# A nanobody against an MmcQ/YjbR family protein

The surface this nanobody covers is built from a helix, the loop and short strand that follow it, and a neighbouring loop and helix. It mixes hydrophobic side chains with polar groups and belongs to an MmcQ/YjbR family DNA-binding protein from Cellulosilyticum.

Target sequence: MIPREAIKEFCLTLPGAYLDYPFDEEWQALRIRENHKSFAFIFKHQGKLYVNVKCEPLKAQFLREMYLQIIPGYHMNKKHWNSIVVDEDLSEGLLWQLIKESHELVYPKKKVKKNE

Starting nanobody: EVQLVESGGGLVQAGDSLRLSCTASGRTSSIAAAAWFRQAPGKEREFVSVIALPFGITDYADSVRGRFSISADSAKNTVYLQMNSLKPEDTAVYYCAVIVGLRRVTFQKAENYDHWGQGTQVTVSS

Co-folded model of the target and the binder:
Amino acid sequence: MIPREAIKEFCLTLPGAYLDYPFDEEWQALRIRENHKSFAFIFKHQGKLYVNVKCEPLKAQFLREMYLQIIPGYHMNKKHWNSIVVDEDLSEGLLWQLIKESHELVYPKKKVKKNE
Amino acid sequence: EVQLVESGGGLVQAGDSLRLSCTASGRTSSIAAAAWFRQAPGKEREFVSVIALPFGITDYADSVRGRFSISADSAKNTVYLQMNSLKPEDTAVYYCAVIVGLRRVTFQKAENYDHWGQGTQVTVSS
Repeated sequence: MIPREAIKEFCLTLPGAYLDYPFDEEWQALRIRENHKSFAFIFKHQGKLYVNVKCEPLKAQFLREMYLQIIPGYHMNKKHWNSIVVDEDLSEGLLWQLIKESHELVYPKKKVKKNE
Repeated sequence: EVQLVESGGGLVQAGDSLRLSCTASGRTSSIAAAAWFRQAPGKEREFVSVIALPFGITDYADSVRGRFSISADSAKNTVYLQMNSLKPEDTAVYYCAVIVGLRRVTFQKAENYDHWGQGTQVTVSS
């Protein structure tokens, strides 16, 4: 089972990452100092460890339909956020990939206009 | 209703690379995930890698992570396993398998896969 400290340490390796506590000591928010937006939340609820991550809406729905540990985002916009249940069967590789993807989605983009 | 054919196996030296292919035919549009498993003599079949389609979400067994890469070419109905830095411990029959339809599964468990290829032998000598 992946420990909370390992998840926190991985998140903090990502560009601009810092730890904040928006509600209480149990809810760890991983934010980007460049824009102060959250890319992950680590928390316990009813004895289970969760990580909330942002995801493209169609991909978020697909993940929920295919992965046992992935459910609609707890206390988040469910269109853009999933909760990952950190149980004994959760793949570390999957968890790191989803956290990185959330970070990429939240990280500030260049101000130049999108190629249209 | 889906048929899978693996190819690309062979005899190679330790440190070499090899690319396996798995081509699907039949009712391929419903394939939700494709995976590689392997079985060495006297051992249970073990998970190697999976790609969940259409978003290309990949995962790997710890023993191959960083050395193997799974990819898909939907135009050719083909899934590839690029195997780099091969070791004698990678010697096995490699099987392609697919999951049909969206359902919540543990991708690492062979019993969750609906269709299997016949396998291709990979032998890595020292």

Numbering runs sequentially along each chain, without an antibody scheme. The structures, and every verdict on whether a mutation helps, hurts or leaves binding alone, come from computation rather than experiment.

Initially, the binder's CDR2 lies against target Leu58, Lys59, Phe62 and Leu63, while CDR3 reaches target Met66, Tyr67 and the nearby backbone. Each variant is built on and compared with the reference, the best design so far.

## A52W

What does tryptophan do at CDR2 position 52? A52W is predicted to impair binding. Binder Ala52 packs against target Phe62, whereas the variant cannot be placed reliably. The indole may be too large for the space.

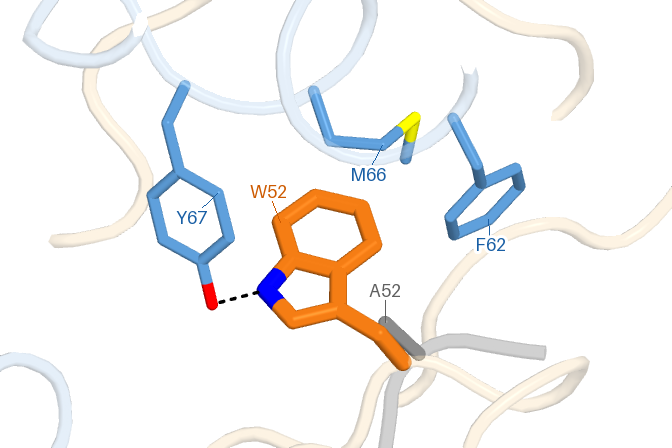
A52W near target Phe62, Met66 and Tyr67, with the old side chain gray, the new one orange and target residues blue. Only one of the repeated predictions is pictured each time, with dashes for its possible hydrogen bonds; the text follows the consensus of the predictions, so the two can differ.

## F55W

How does a larger ring fare elsewhere in CDR2? With F55W, the modelled interface deteriorates. Binder Phe55 rests on target Leu58, Lys59 and Phe62. Tryptophan leaves the binding mode uncertain, perhaps because its wider ring fits this helix poorly.

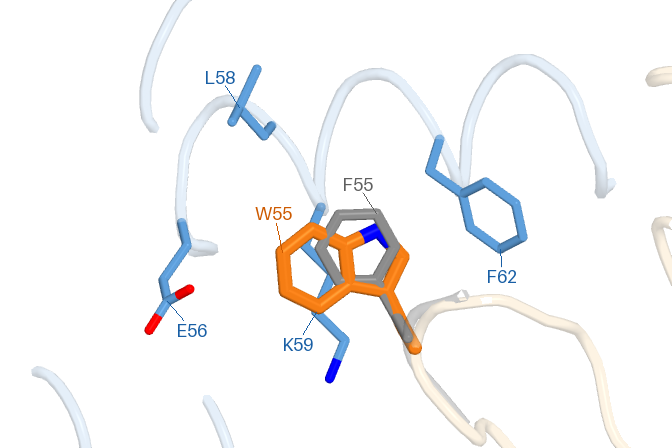
F55W with target Glu56, Leu58, Lys59 and Phe62.

## T58L

What if a CDR2 threonine becomes leucine? T58L is predicted to impair binding. Binder Thr58 only grazes target Gln97, and no dependable complex emerges with leucine. So faint a contact does not explain the loss.

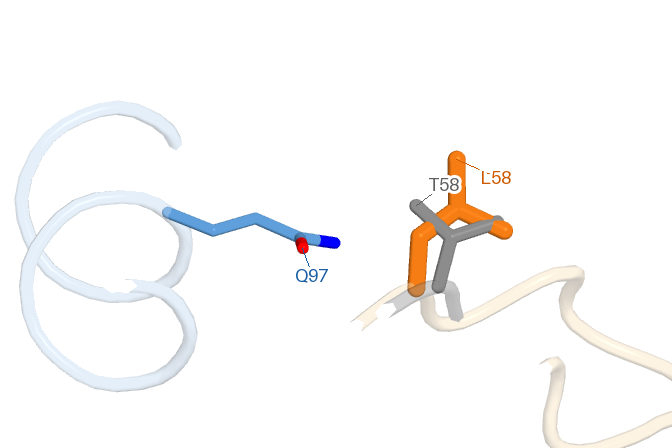
T58L with target Gln97.

## A52M+V105Y

What happens when CDR2 and CDR3 each receive a bigger residue? The modelled interface deteriorates with A52M+V105Y. In the reference, binder Ala52 meets target Phe62, and binder Val105 makes a backbone-to-backbone hydrogen bond with target Met66. The variant has no convincing placement, and either mutation could be responsible.

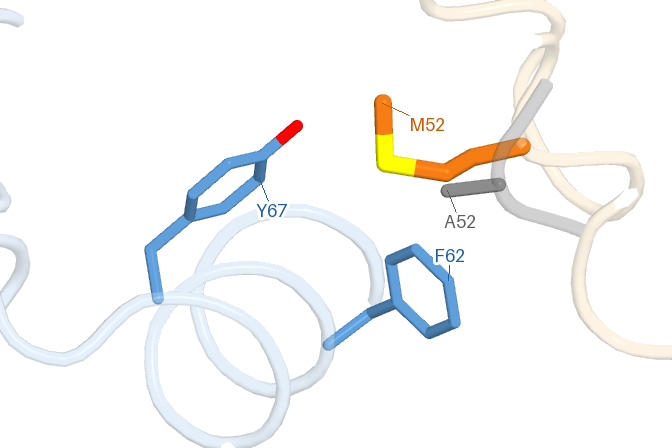
A52M with target Phe62 and Tyr67.

## L53A

What comes of trimming a CDR2 leucine? L53A is predicted to impair binding. Binder Leu53 hardly reaches target Phe62, yet alanine leaves the docking unresolved. The leucine might support the loop's shape, though the contacts cannot tell us.

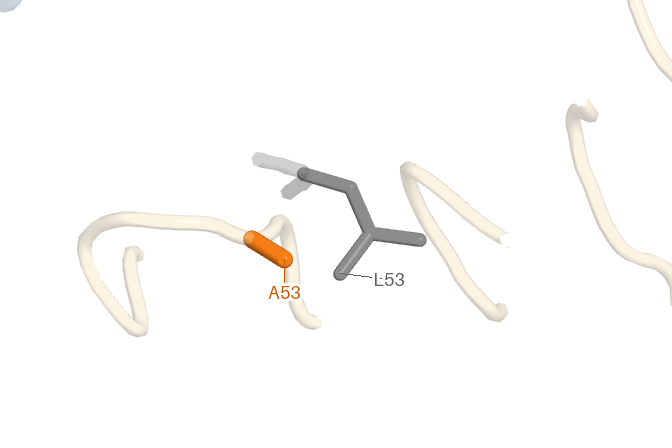
L53A, with no target residue close enough to be drawn.

## A52T+G56S

What do two hydroxyl groups bring to CDR2? With A52T+G56S the modelled interface improves, and this variant becomes the reference.

Binder Thr52 keeps alanine's contact with target Phe62 and adds packing and a hydrogen bond with target Tyr67. Binder Ile57 also reaches Tyr67, although binder Val105 loses its backbone bond to target Met66. Threonine's compact, partly polar side chain plausibly suits a tyrosine neighbour. Position 56 makes no lasting contact as glycine or serine, but serine could influence the loop, so the credit stays with the pair.

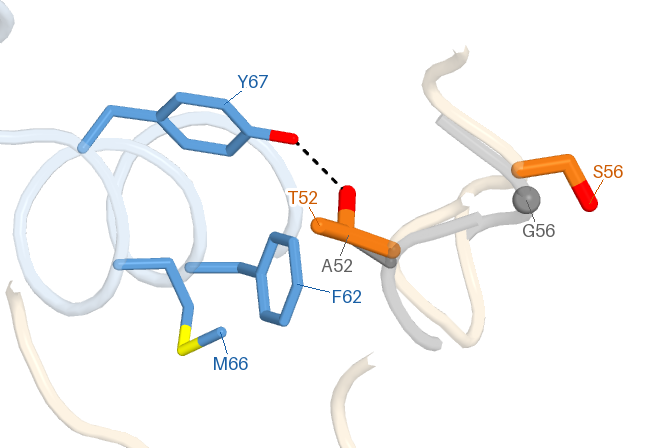
A52T+G56S with target Phe62, Met66 and Tyr67.

## F107Y

And a hydroxyl on a CDR3 ring? F107Y is predicted to impair binding. Binder Phe107 lies against target Met66 and Tyr67; tyrosine keeps only Tyr67, and binder Thr52 stops packing there. The longer, more polar side chain may disturb this largely hydrophobic cluster.

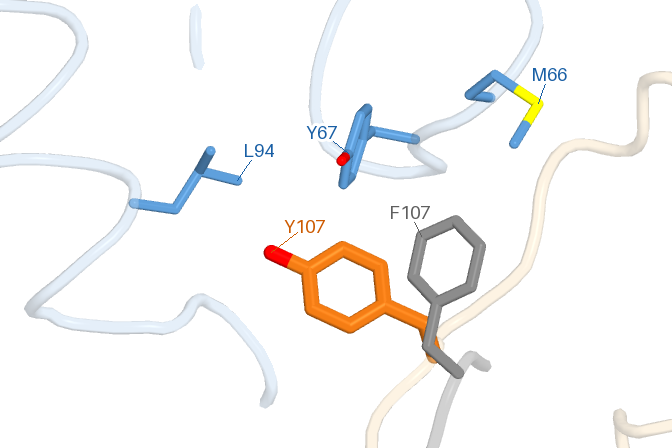
F107Y with target Met66, Tyr67 and Leu94.

## A33I

How does isoleucine fare in CDR1? The modelled interface deteriorates sharply with A33I. Binder Ala33 just brushes target Met66, and the isoleucine variant finds no trustworthy position. The branched side chain may crowd the interface or the nanobody's own loops.

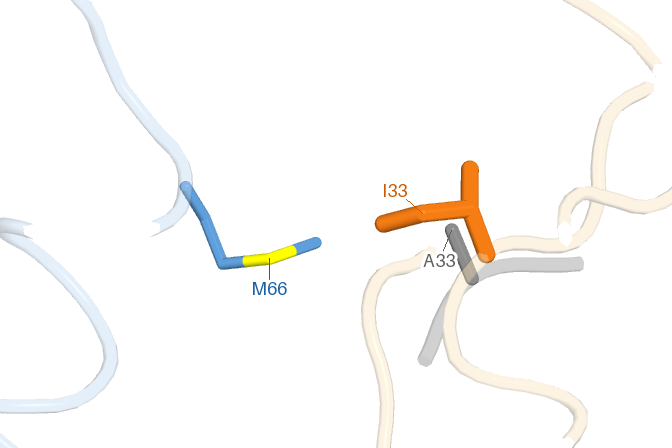
A33I with target Met66.

## F55W+F107Y

What do these two aromatic mutations do together? F55W+F107Y is predicted to impair binding severely. Binder Phe55 normally covers target Leu58, Lys59 and Phe62, and binder Phe107 covers target Met66 and Tyr67. The variant yields no reliable complex, consistent with each mutation having been unfavourable alone.

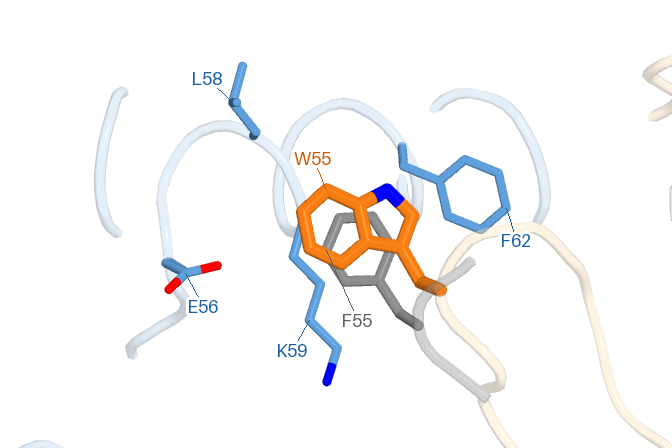
F55W with target Glu56, Leu58, Lys59 and Phe62.

## F55V+R103S

What about a smaller residue in each of CDR2 and CDR3? With F55V+R103S, the modelled interface deteriorates greatly. Binder Phe55 packs along the target helix, while binder Arg103 only skims target Glu65 and Met66. The variant's placement is unclear. Valine may be too short to reach the helix, but its effect cannot be separated from removing arginine.

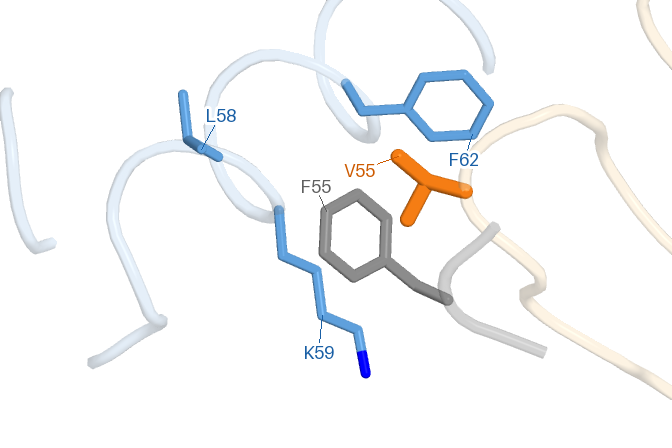
F55V with target Leu58, Lys59 and Phe62.

## T58L

How does T58L behave alongside A52T+G56S? It is again predicted to impair binding. Threonine's marginal contact with target Gln97 gives way to uncertain docking. Threonine may favour the local backbone shape, but the contacts offer no explanation.

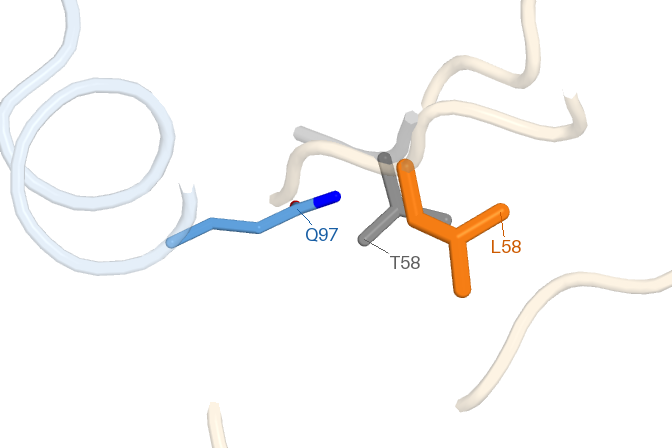
T58L with target Gln97.

## F107L

What if the CDR3 ring becomes aliphatic? F107L is predicted to improve binding and is carried forward.

Binder Leu107 keeps target Tyr67 but gives up Met66. Binder Ile99 now packs against Met66, binder Val105 regains its backbone bond to it, and the backbone of binder Thr58 bonds to target Gln97. Meanwhile, binder Leu102 and Arg104 stop packing on Met66, and Arg104 loses its bond to the Tyr67 backbone. A smaller nonpolar residue seems to let the loops settle differently. Tyrosine also gave up Met66, so that change alone cannot explain the gain.

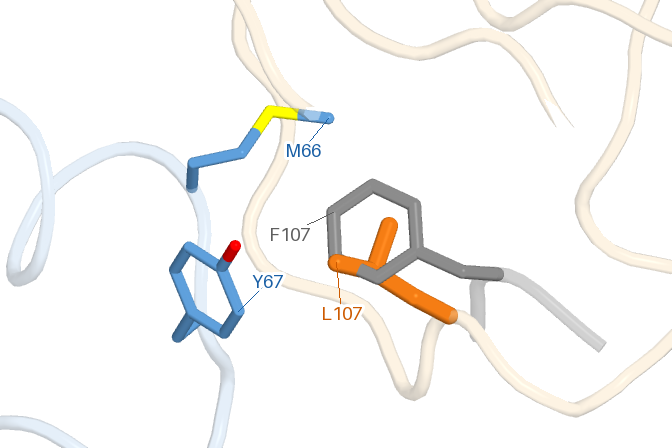
F107L with target Met66 and Tyr67.

## T106V

What does swapping a hydroxyl for a methyl do next door? The modelled interface improves with T106V, which joins the reference. Binder Thr106 packs against target Asp89; Val106 keeps that contact and adds target Leu68. The two side chains are similar in shape, so a better hydrophobic match with leucine is the likely reason.

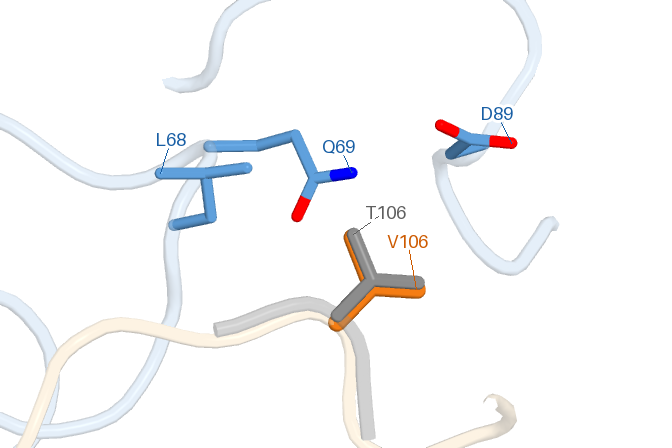
T106V with target Leu68, Gln69 and Asp89.

## V106S

And serine at the same position? V106S is predicted to impair binding greatly. Valine's packing against target Leu68 and Asp89 dwindles to a faint touch on Leu68, and the backbone bonds from binder Thr58 to target Gln97 and binder Val105 to target Met66 disappear.

Binder Arg104 recovers its contacts with Met66 and the Tyr67 backbone, and binder framework Asp62 moves away from the like charge of target Glu92, but these changes do not compensate. The order valine, threonine, serine suggests that nonpolar bulk matters here.

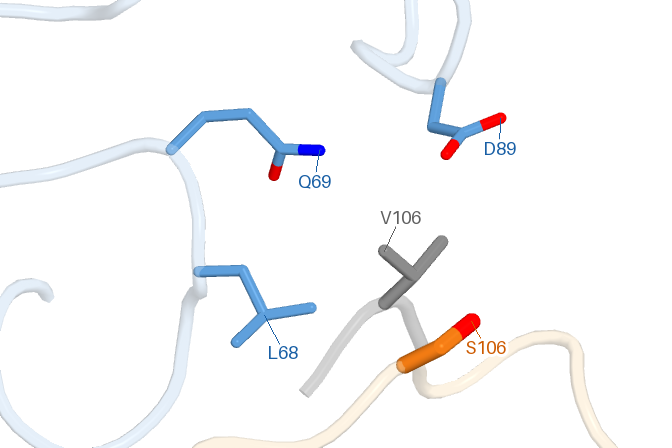
V106S with target Leu68, Gln69 and Asp89.

## L107F+K109D

What follows from restoring the ring and reversing a CDR3 charge? The modelled interface deteriorates markedly with L107F+K109D. Binder Lys109 forms a salt bridge with target Asp89, whereas Asp109 holds no stable contact and may be repelled.

Binder Phe107 regains target Met66, and binder Leu102 and Arg104 recover their earlier contacts. However, binder Thr52 loses target Tyr67 and binder Thr58 loses its bond to target Gln97. Phenylalanine was already less favourable than leucine, so the charge reversal cannot take all the blame.

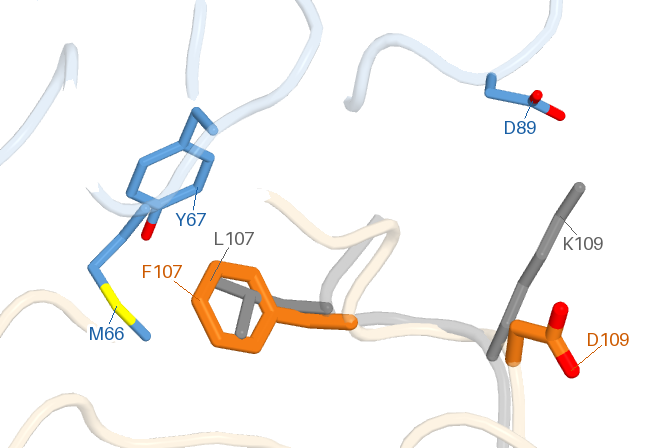
L107F+K109D with target Met66, Tyr67 and Asp89.

## R103K

What about exchanging one positive residue for another in CDR3? R103K leaves predicted binding essentially unchanged, and the reference keeps arginine. Both side chains only skirt target Glu65 and Met66, so the guanidinium group appears to have no special role.

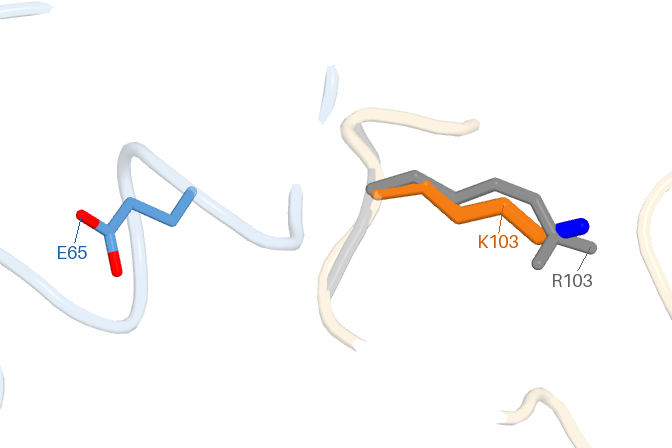
R103K with target Glu65.

## F55L

How does leucine compare with phenylalanine in CDR2? With F55L the modelled interface holds about steady, and Phe55 stays. Binder Leu55 keeps target Lys59 and Phe62 but misses Leu58. Binder Leu107 gains target Met66, while binder Thr52 loses its hydrogen bond to target Tyr67. A medium-sized hydrophobic residue apparently suffices, and that hydrogen bond seems dispensable here.

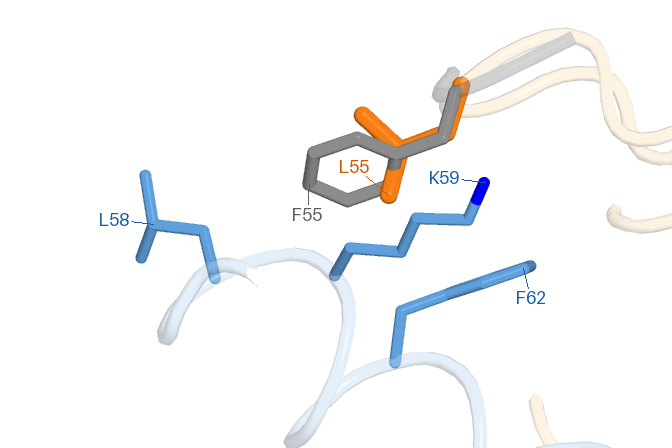
F55L with target Leu58, Lys59 and Phe62.

## T58R+D59N

What if CDR2 gains a positive charge and sheds a negative one? T58R+D59N is predicted to impair binding. Binder Arg58 scarcely meets target Gln97, losing threonine's backbone bond, while binder Asn59 preserves aspartate's hydrogen bond to target Ser91. Binder Leu107 gains target Met66, and binder Thr52 loses its bond to target Tyr67. Those two shifts also accompanied the neutral F55L, which points toward the Gln97 bond or the altered charge, without isolating either mutation.

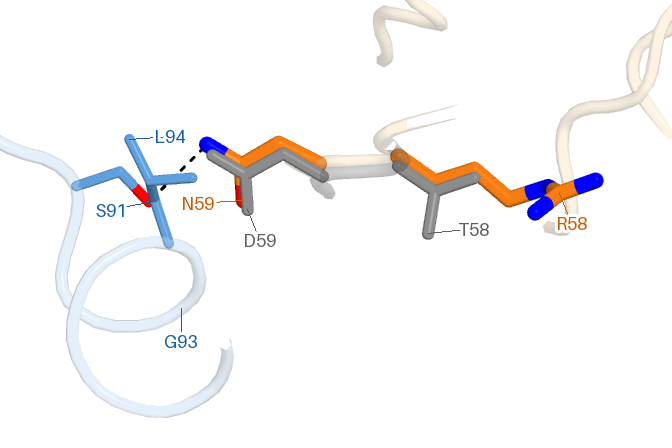
T58R+D59N with target Ser91, Gly93 and Leu94.

## The best design and what the target wants

The best design carries A52T+G56S+T106V+F107L. Its modelled interface is greatly improved over the start and is predicted with confidence.

Final nanobody: EVQLVESGGGLVQAGDSLRLSCTASGRTSSIAAAAWFRQAPGKEREFVSVITLPFSITDYADSVRGRFSISADSAKNTVYLQMNSLKPEDTAVYYCAVIVGLRRVVLQKAENYDHWGQGTQVTVSS

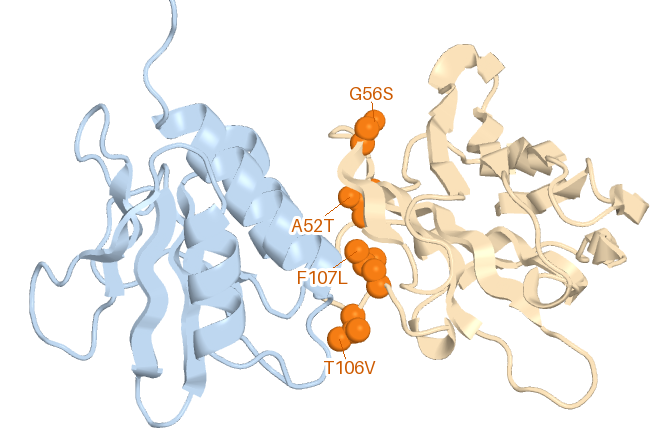
The whole final complex, with the target pale blue, the binder pale orange and side chains that differ from the start as orange spheres.

The predictions favor compact hydrophobic packing around target Phe62, Met66, Tyr67 and Leu68. On the binder, that means phenylalanine or leucine at 55, valine at 106, leucine at 107, and threonine at 52, tested only together with Ser56. Binder Ala32, Pro54, Ile57, Ile99 and Leu102 complete this surface, though none was varied.

Polar contacts surround it. Binder Arg104 bonds to the backbone of target Arg64, Glu65, Leu68 and Ile70, and the backbone of binder Val105 pairs with target Met66 and Leu68. Binder Thr58, Asp59 and Lys109 meet target Gln97, Ser91 and Asp89, respectively. Position 103 accepts either arginine or lysine.

The predictions argue against tryptophan at binder positions 52 and 55, isoleucine at 33, alanine at 53, leucine at 58, serine at 106 and tyrosine at 107. An acid at 109 is also suspect, although it was tried only in combination. Overall, they favor modest side chains fitted closely to this surface over larger ones.